Interviewer: The target is the carrier domain of the nonribosomal peptide synthetase benY from Aspergillus terreus. The site is a mostly helical, largely nonpolar patch with a few charges, so a binder has to cover greasy side chains while accommodating their polar neighbours.

The target sequence is: TLETESEKILAQIWADLLHLDVGTLGPEDDILALGADSITAMRAVAMARIRGLGLTVSDIFATPTLAEMAQSARVVP

The starting minibinder is: SDEREEVFRAIDALAEIVVAHELGPLTEDDRAELRRIRRVFRRYARRNPGAAELAQKFIDVIDELLAN

Structure prediction before any mutation:
Amino acid sequence: TLETESEKILAQIWADLLHLDVGTLGPEDDILALGADSITAMRAVAMARIRGLGLTVSDIFATPTLAEMAQSARVVP
Amino acid sequence: SDEREEVFRAIDALAEIVVAHELGPLTEDDRAELRRIRRVFRRYARRNPGAAELAQKFIDVIDELLAN
């Protein structure tokens, strides 16, 4: 199950962007396999930043599972 | 490659401007940066025909932002 606040934030962002139920997402889900592309990645970076998480498109493609992505993200003011 | 990295940095820069636009109207500095990013995507599309459709999607986003 999703454990960290960053994981929960990212799961909600990706659920919204990919039109999925957030309840179906777990930490090992690969958002590229679920249909993410460069456009959704750009939107995810923006949405995460608004929620206080710093993330890059490179981070998303390098670490596409929710757990890995959450570890790559940085809490920002 | 260097070209792919440049495109990723351009996407990240575009994301920054999208965030700024959520907070208020685009500044002239933001508009200048959007035009620079558009040039990056135009060059990338020209050099990489297999990526041209995707690059155009980013260009369309930029054009929509600039129209406001």
């Amino acid at each position: 199950t999703l454990e960290t606040e960053s994981e929960k934030i990212l799961a909600q962002i990706w659920a919204d962007l990919l039109h999925l139920d957030v309840g179906t997402l777990g930490p090992e889900d690969d958002i590229l396999a679920l249909g993410a592309d460069s456009i959704t990645a750009m939107r995810a970076v923006a949405m995460a930043r608004i929620r206080g998480l710093g993330l890059t498109v490179s981070d998303i493609f390098a670490t596409p599972t929710l757990a890995e992505m959450a570890q790559s993200a940085r809490v920002v003011p | 490659s260097d070209e792919r990295e440049e495109v990723f940095r351009a996407i990240d820069a575009l994301a920054e401007i999208v965030v700024a636009h959520e907070l208020g109207p685009l500044t002239e500095d933001d508009r200048a940066e959007l035009r620079r990013i558009r040039r990056v995507f135009r060059r990338y599309a020209r050099r990489n025909p297999g990526a041209a459709e995707l690059a155009q999607k980013f260009i369309d986003v930029i054009d929509e932002l600039l129209a406001n």

What kind of evidence do we have?

Designer: The interfaces are computer models, and every effect on binding is predicted from them, not measured. Binder helix 1 runs along target M42, A46, R49 and V57, while helix 3 meets target S38 and I39. Each variant is compared with the reference, the best design so far.

Interviewer: Take V19L with F58V. Binder V19, in helix 1, rests on target A46 and R49, and F58, in helix 3, covers S38, I39 and M42. What happens?

Designer: The variant ranks worse, and the model cannot place it reliably on the target. Leucine may crowd position 19, or valine may poorly replace the ring, but the effects can't be separated.

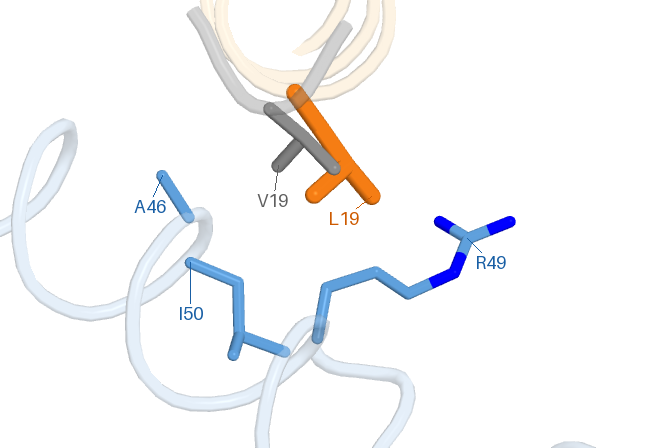
V19L near target A46, R49 and I50, with the old side chain gray, the new one orange and target residues blue. Each close-up shows one of several predicted models, with close polar atoms joined by dashes; the text follows the consensus of the predictions, so the two can differ.

Interviewer: What about F8M, E16A and V19I, all in helix 1? F8 lies against target V57, S58 and F61, E16 forms a salt bridge with R49, and V19 touches A46 and R49.

Designer: Together they are predicted to be deleterious, with no dependable binding pose. Alanine cannot keep the salt bridge, methionine lacks a flat aromatic face, and isoleucine adds bulk. Any of these could matter.

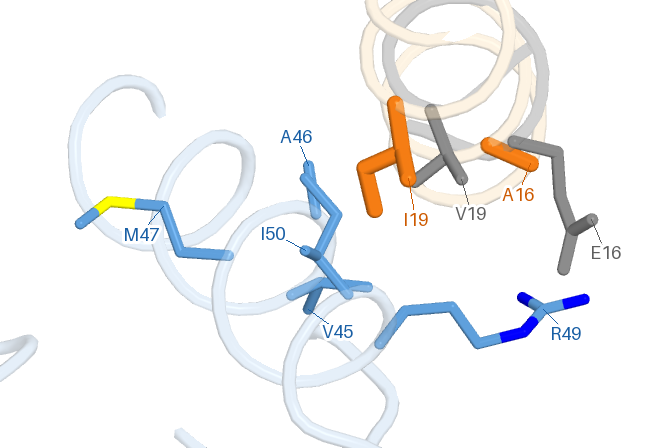
V19I and E16A overlaid on the earlier design's pose, near target V45, A46, M47, R49 and I50.

Interviewer: And V18L with V19H? Both binder valines meet target A46, and V19 also reaches R49.

Designer: This ranks worse, again without a trustworthy pose. A46 is tiny, so the helices can approach closely there, and larger side chains might hold them apart. The starting design remains the reference.

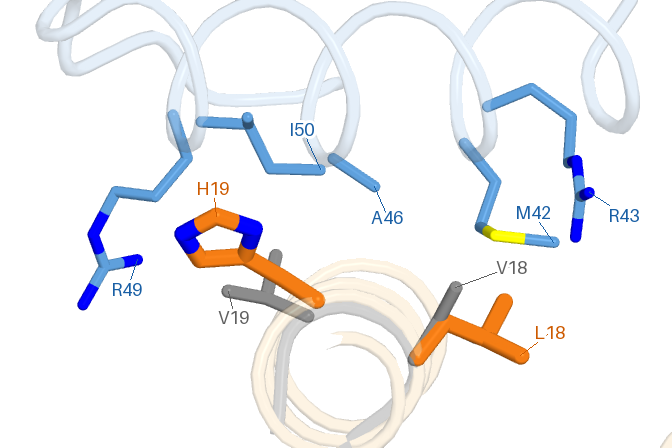
V18L and V19H overlaid on the earlier design's pose, near target M42, R43, A46, R49 and I50.

Interviewer: Y44I is in binder helix 2, where the tyrosine has no consistent contact with the target. How does it fare?

Designer: It is predicted to be beneficial and joins the reference. The isoleucine makes no lasting contact either, so the interface doesn't explain the gain. An effect on the binder's own packing is possible.

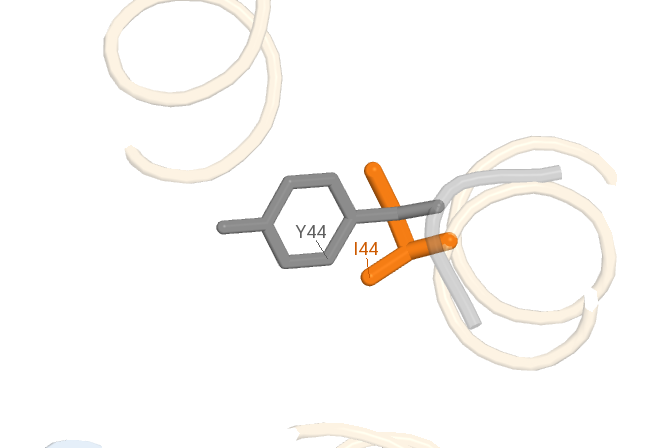
Y44I, with no target residue close enough to be drawn.

Interviewer: Next come I11L and F58A. Binder I11, in helix 1, sits on target M42 and V57, and F58 spans S38, I39 and M42.

Designer: The pair ranks far better, and both swaps are carried forward. L11 keeps M42 and V57 and adds S38, A58 only grazes I39, and binder L14 now meets M42. Removing the ring perhaps lets the helix 1 leucines settle around that methionine, though neither swap is tested alone.

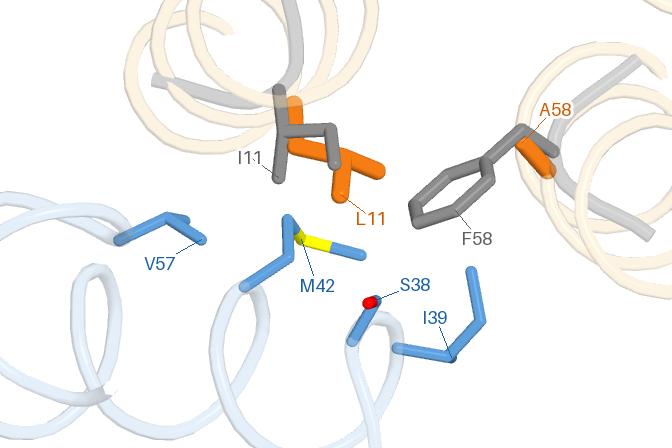
I11L and F58A beside target S38, I39, M42 and V57.

Interviewer: How about F8D with K57R? F8 covers target V57, S58 and F61, while binder K57, in helix 3, leans on I39.

Designer: The predicted effect is strongly deleterious, and no convincing pose emerges. Arginine keeps the positive charge, whereas aspartate puts a short, charged group where a ring lay on a nonpolar surface. I suspect F8D more, but that is an inference.

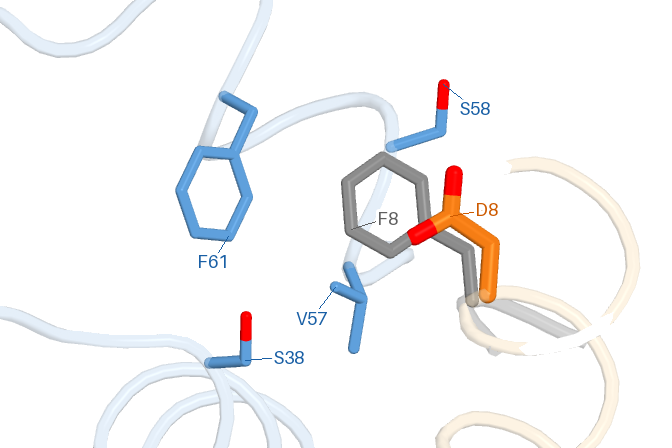
F8D overlaid on the earlier design's pose, near target S38, V57, S58 and F61.

Interviewer: Consider V19A, E22L and L54E. In the reference, V19 touches target A46, R49 and I50, E22 in helix 1 touches I50, and L54 in helix 3 touches S38 and I39.

Designer: This variant ranks better and becomes the reference. A19 still meets A46 and R49, L22 spreads over A46, M47 and I50, and binder L23 gains I50. E54 hydrogen-bonds to S38. The likely logic is leucine on a greasy patch, carboxylate beside a hydroxyl and a small residue where space is tight, with the credit shared.

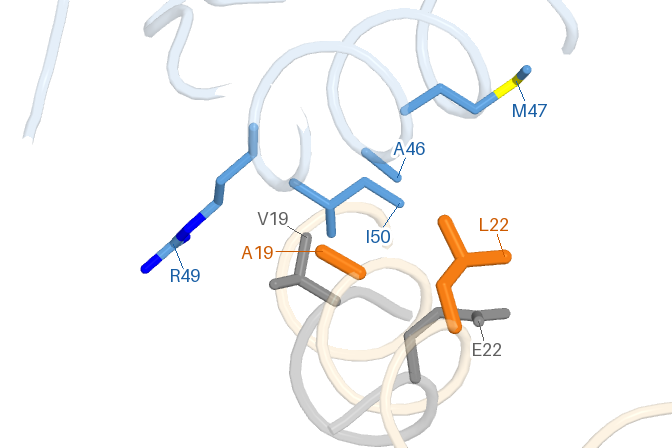
V19A and E22L beside target A46, M47, R49 and I50.

Interviewer: What of L11F, D12Y and E16G in helix 1? L11 contacts target S38, M42 and V57. D12 sits against T56 and V57 and hydrogen-bonds to the V57 backbone, and E16 pairs with R49.

Designer: They rank far worse, leaving the pose uncertain. The swaps remove the carboxylates behind both polar links, introduce bulky rings and put a helix-weakening glycine in mid-helix. No single culprit can be named.

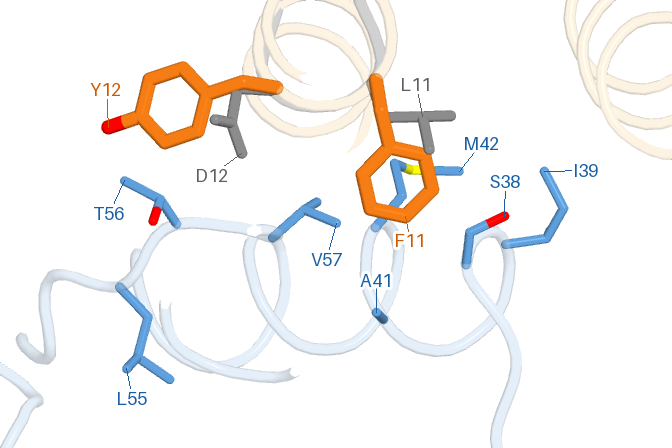
L11F and D12Y overlaid on the earlier design's pose, near target S38, I39, A41, M42, L55, T56 and V57.

Interviewer: And D12M with A19F? D12 has that backbone hydrogen bond beside target T56 and V57, and A19 faces A46 and R49.

Designer: The pair is predicted to be highly deleterious, and the model finds no reliable placement. Methionine is a poor substitute for aspartate as a hydrogen-bond acceptor, and phenylalanine may not fit opposite A46. Every enlargement of residue 19 so far comes in a losing variant, though always alongside other swaps.

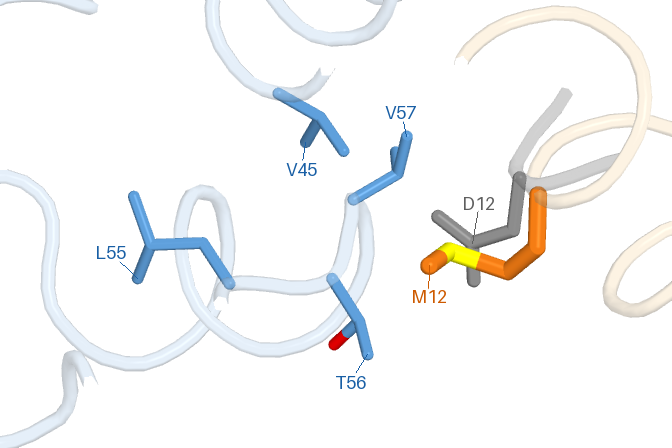
D12M overlaid on the earlier design's pose, near target V45, L55, T56 and V57.

Interviewer: E33R is in binder helix 2 and I62V in helix 3. Neither original residue holds a contact with the target. What is the prediction?

Designer: Essentially neutral, so the reference stands. The new residues also stay off the target, which is probably why a charge reversal and a small trim are tolerated.

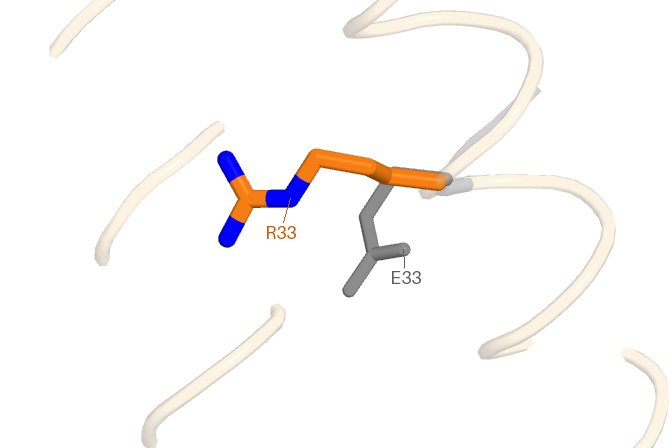
E33R, with no target residue near enough to show.

Interviewer: Now V18N, L23Q and R47E. In helix 1, V18 touches target M42 and A46, and L23 touches I50. Binder R47, in helix 2, has no regular partner on the target.

Designer: That combination ranks worse. N18 and Q23 keep the same neighbours, and E47 stays off the target. Binder A15 gains A46, but L22 loses M47. Polar amides probably suit these nonpolar surfaces less well, even though they still touch them.

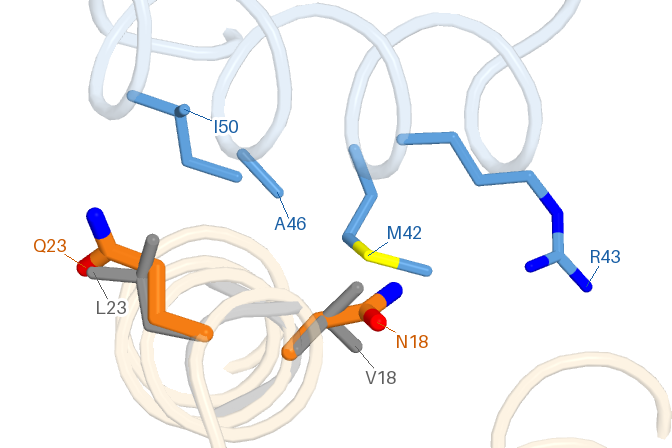
V18N and L23Q beside target M42, R43, A46 and I50.

Interviewer: What do L22F and K57W do? L22 covers target A46, M47 and I50. Binder K57 rests on I39 and, in this reference, forms a salt bridge with D37.

Designer: They are predicted to be very deleterious. F22 keeps only I50, and W57 touches I39 and M42 but gives up the salt bridge. Binder V18 also loses M42, and L23 loses I50. The large rings seem to disturb the packing around them.

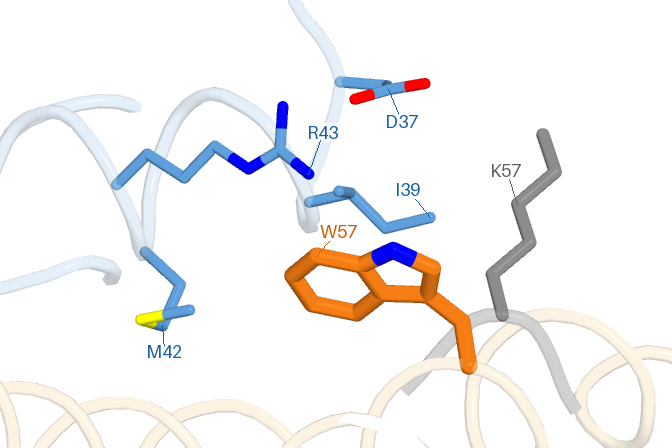
K57W beside target D37, I39, M42 and R43.

Interviewer: Then F8Y with V61F? F8 lies on target V57, S58 and F61, while binder V61, in helix 3, just brushes I39, M42 and R43.

Designer: The ranking is about the same, and neither swap is kept. Y8 preserves the ring's contacts, and the binder's new F61 settles against M42 and R43. Either aromatic appears acceptable at position 8, and the added packing brings no evident gain.

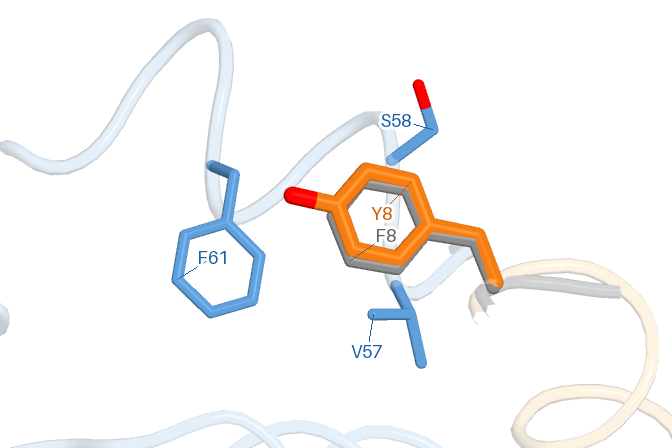
F8Y beside target V57, S58 and F61.

Interviewer: What about L11Q alone, replacing the leucine that meets target S38, M42 and V57?

Designer: It ranks far worse. Q11 retains only V57. As a lone swap, it ties the loss directly to position 11. Glutamine is similar in size, but its amide is probably costly to bury between methionine and valine.

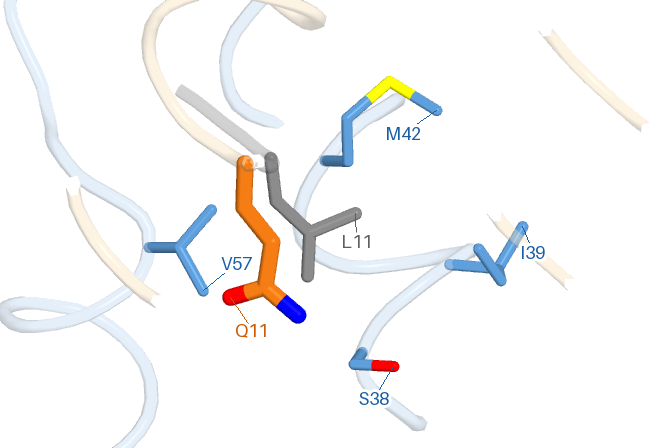
L11Q beside target S38, I39, M42 and V57.

Interviewer: Suppose L11Q comes with D12N and L14I. Besides those L11 contacts, D12 meets target T56 and V57 with its backbone hydrogen bond, and L14 meets M42.

Designer: The prediction is again strongly deleterious. Q11 touches M42 and V57, N12 keeps the hydrogen bond, and I14 stays on M42. Binder V61 gains I39 and E64 pairs with R43, but F8 loses target F61, V18 loses M42 and A19 loses R49. L11Q could account for the drop by itself, so we learn little about its companions.

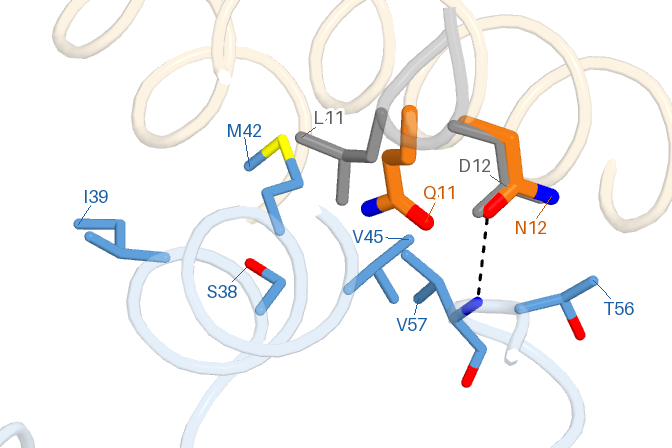
L11Q and D12N beside target S38, I39, M42, V45, T56 and V57.

Interviewer: And L14Q, E16D and A58I? L14 rests on target M42, E16 pairs with R49, and A58 hardly reaches I39.

Designer: This variant ranks far worse. Q14 still touches M42, D16 keeps the salt bridge, I58 presses on I39, and A15 gains A46. However, binder L22 loses A46 and M47, and K57 loses D37. An amide against methionine, a shorter acid or added bulk at 58 might each shift the fit.

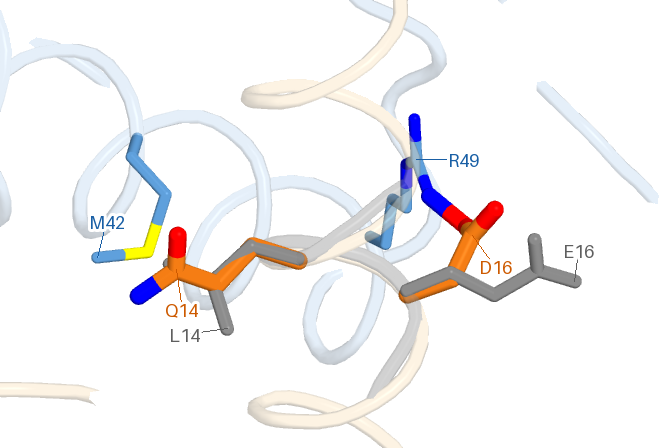
L14Q and E16D beside target M42 and R49.

Interviewer: Which design is best overall?

Designer: The one carrying I11L, V19A, E22L, Y44I, L54E and F58A. It ranks far better than the start, with a confidently modelled interface.

Its sequence is: SDEREEVFRALDALAEIVAAHLLGPLTEDDRAELRRIRRVFRRIARRNPGAAEEAQKAIDVIDELLAN

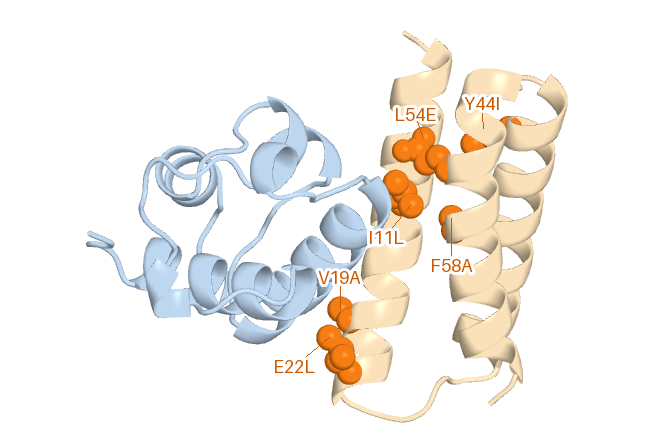
The final complex, with the target pale blue, the binder pale orange and side chains that differ from the start as orange spheres.

Interviewer: So what does this target want from a binder?

Designer: The predictions favor a nonpolar stripe along helix 1: an aromatic at 8 against target V57 and F61, leucine at 11 between M42 and V57, aliphatic residues at 14, 15 and 18 around M42, and leucines at 22 and 23 by I50. They also favor small residues at 19 and 58. Polar links border this core, from binder D12 to the V57 backbone, E16 to R49, E54 to S38 and K57 to D37.

They disfavor polar groups in the stripe, most clearly glutamine at 11, as well as bulk at 19 and large rings at 11, 22 or 57. Most of these preferences rest on combined swaps, so they are firmer as a pattern than as rules for single positions.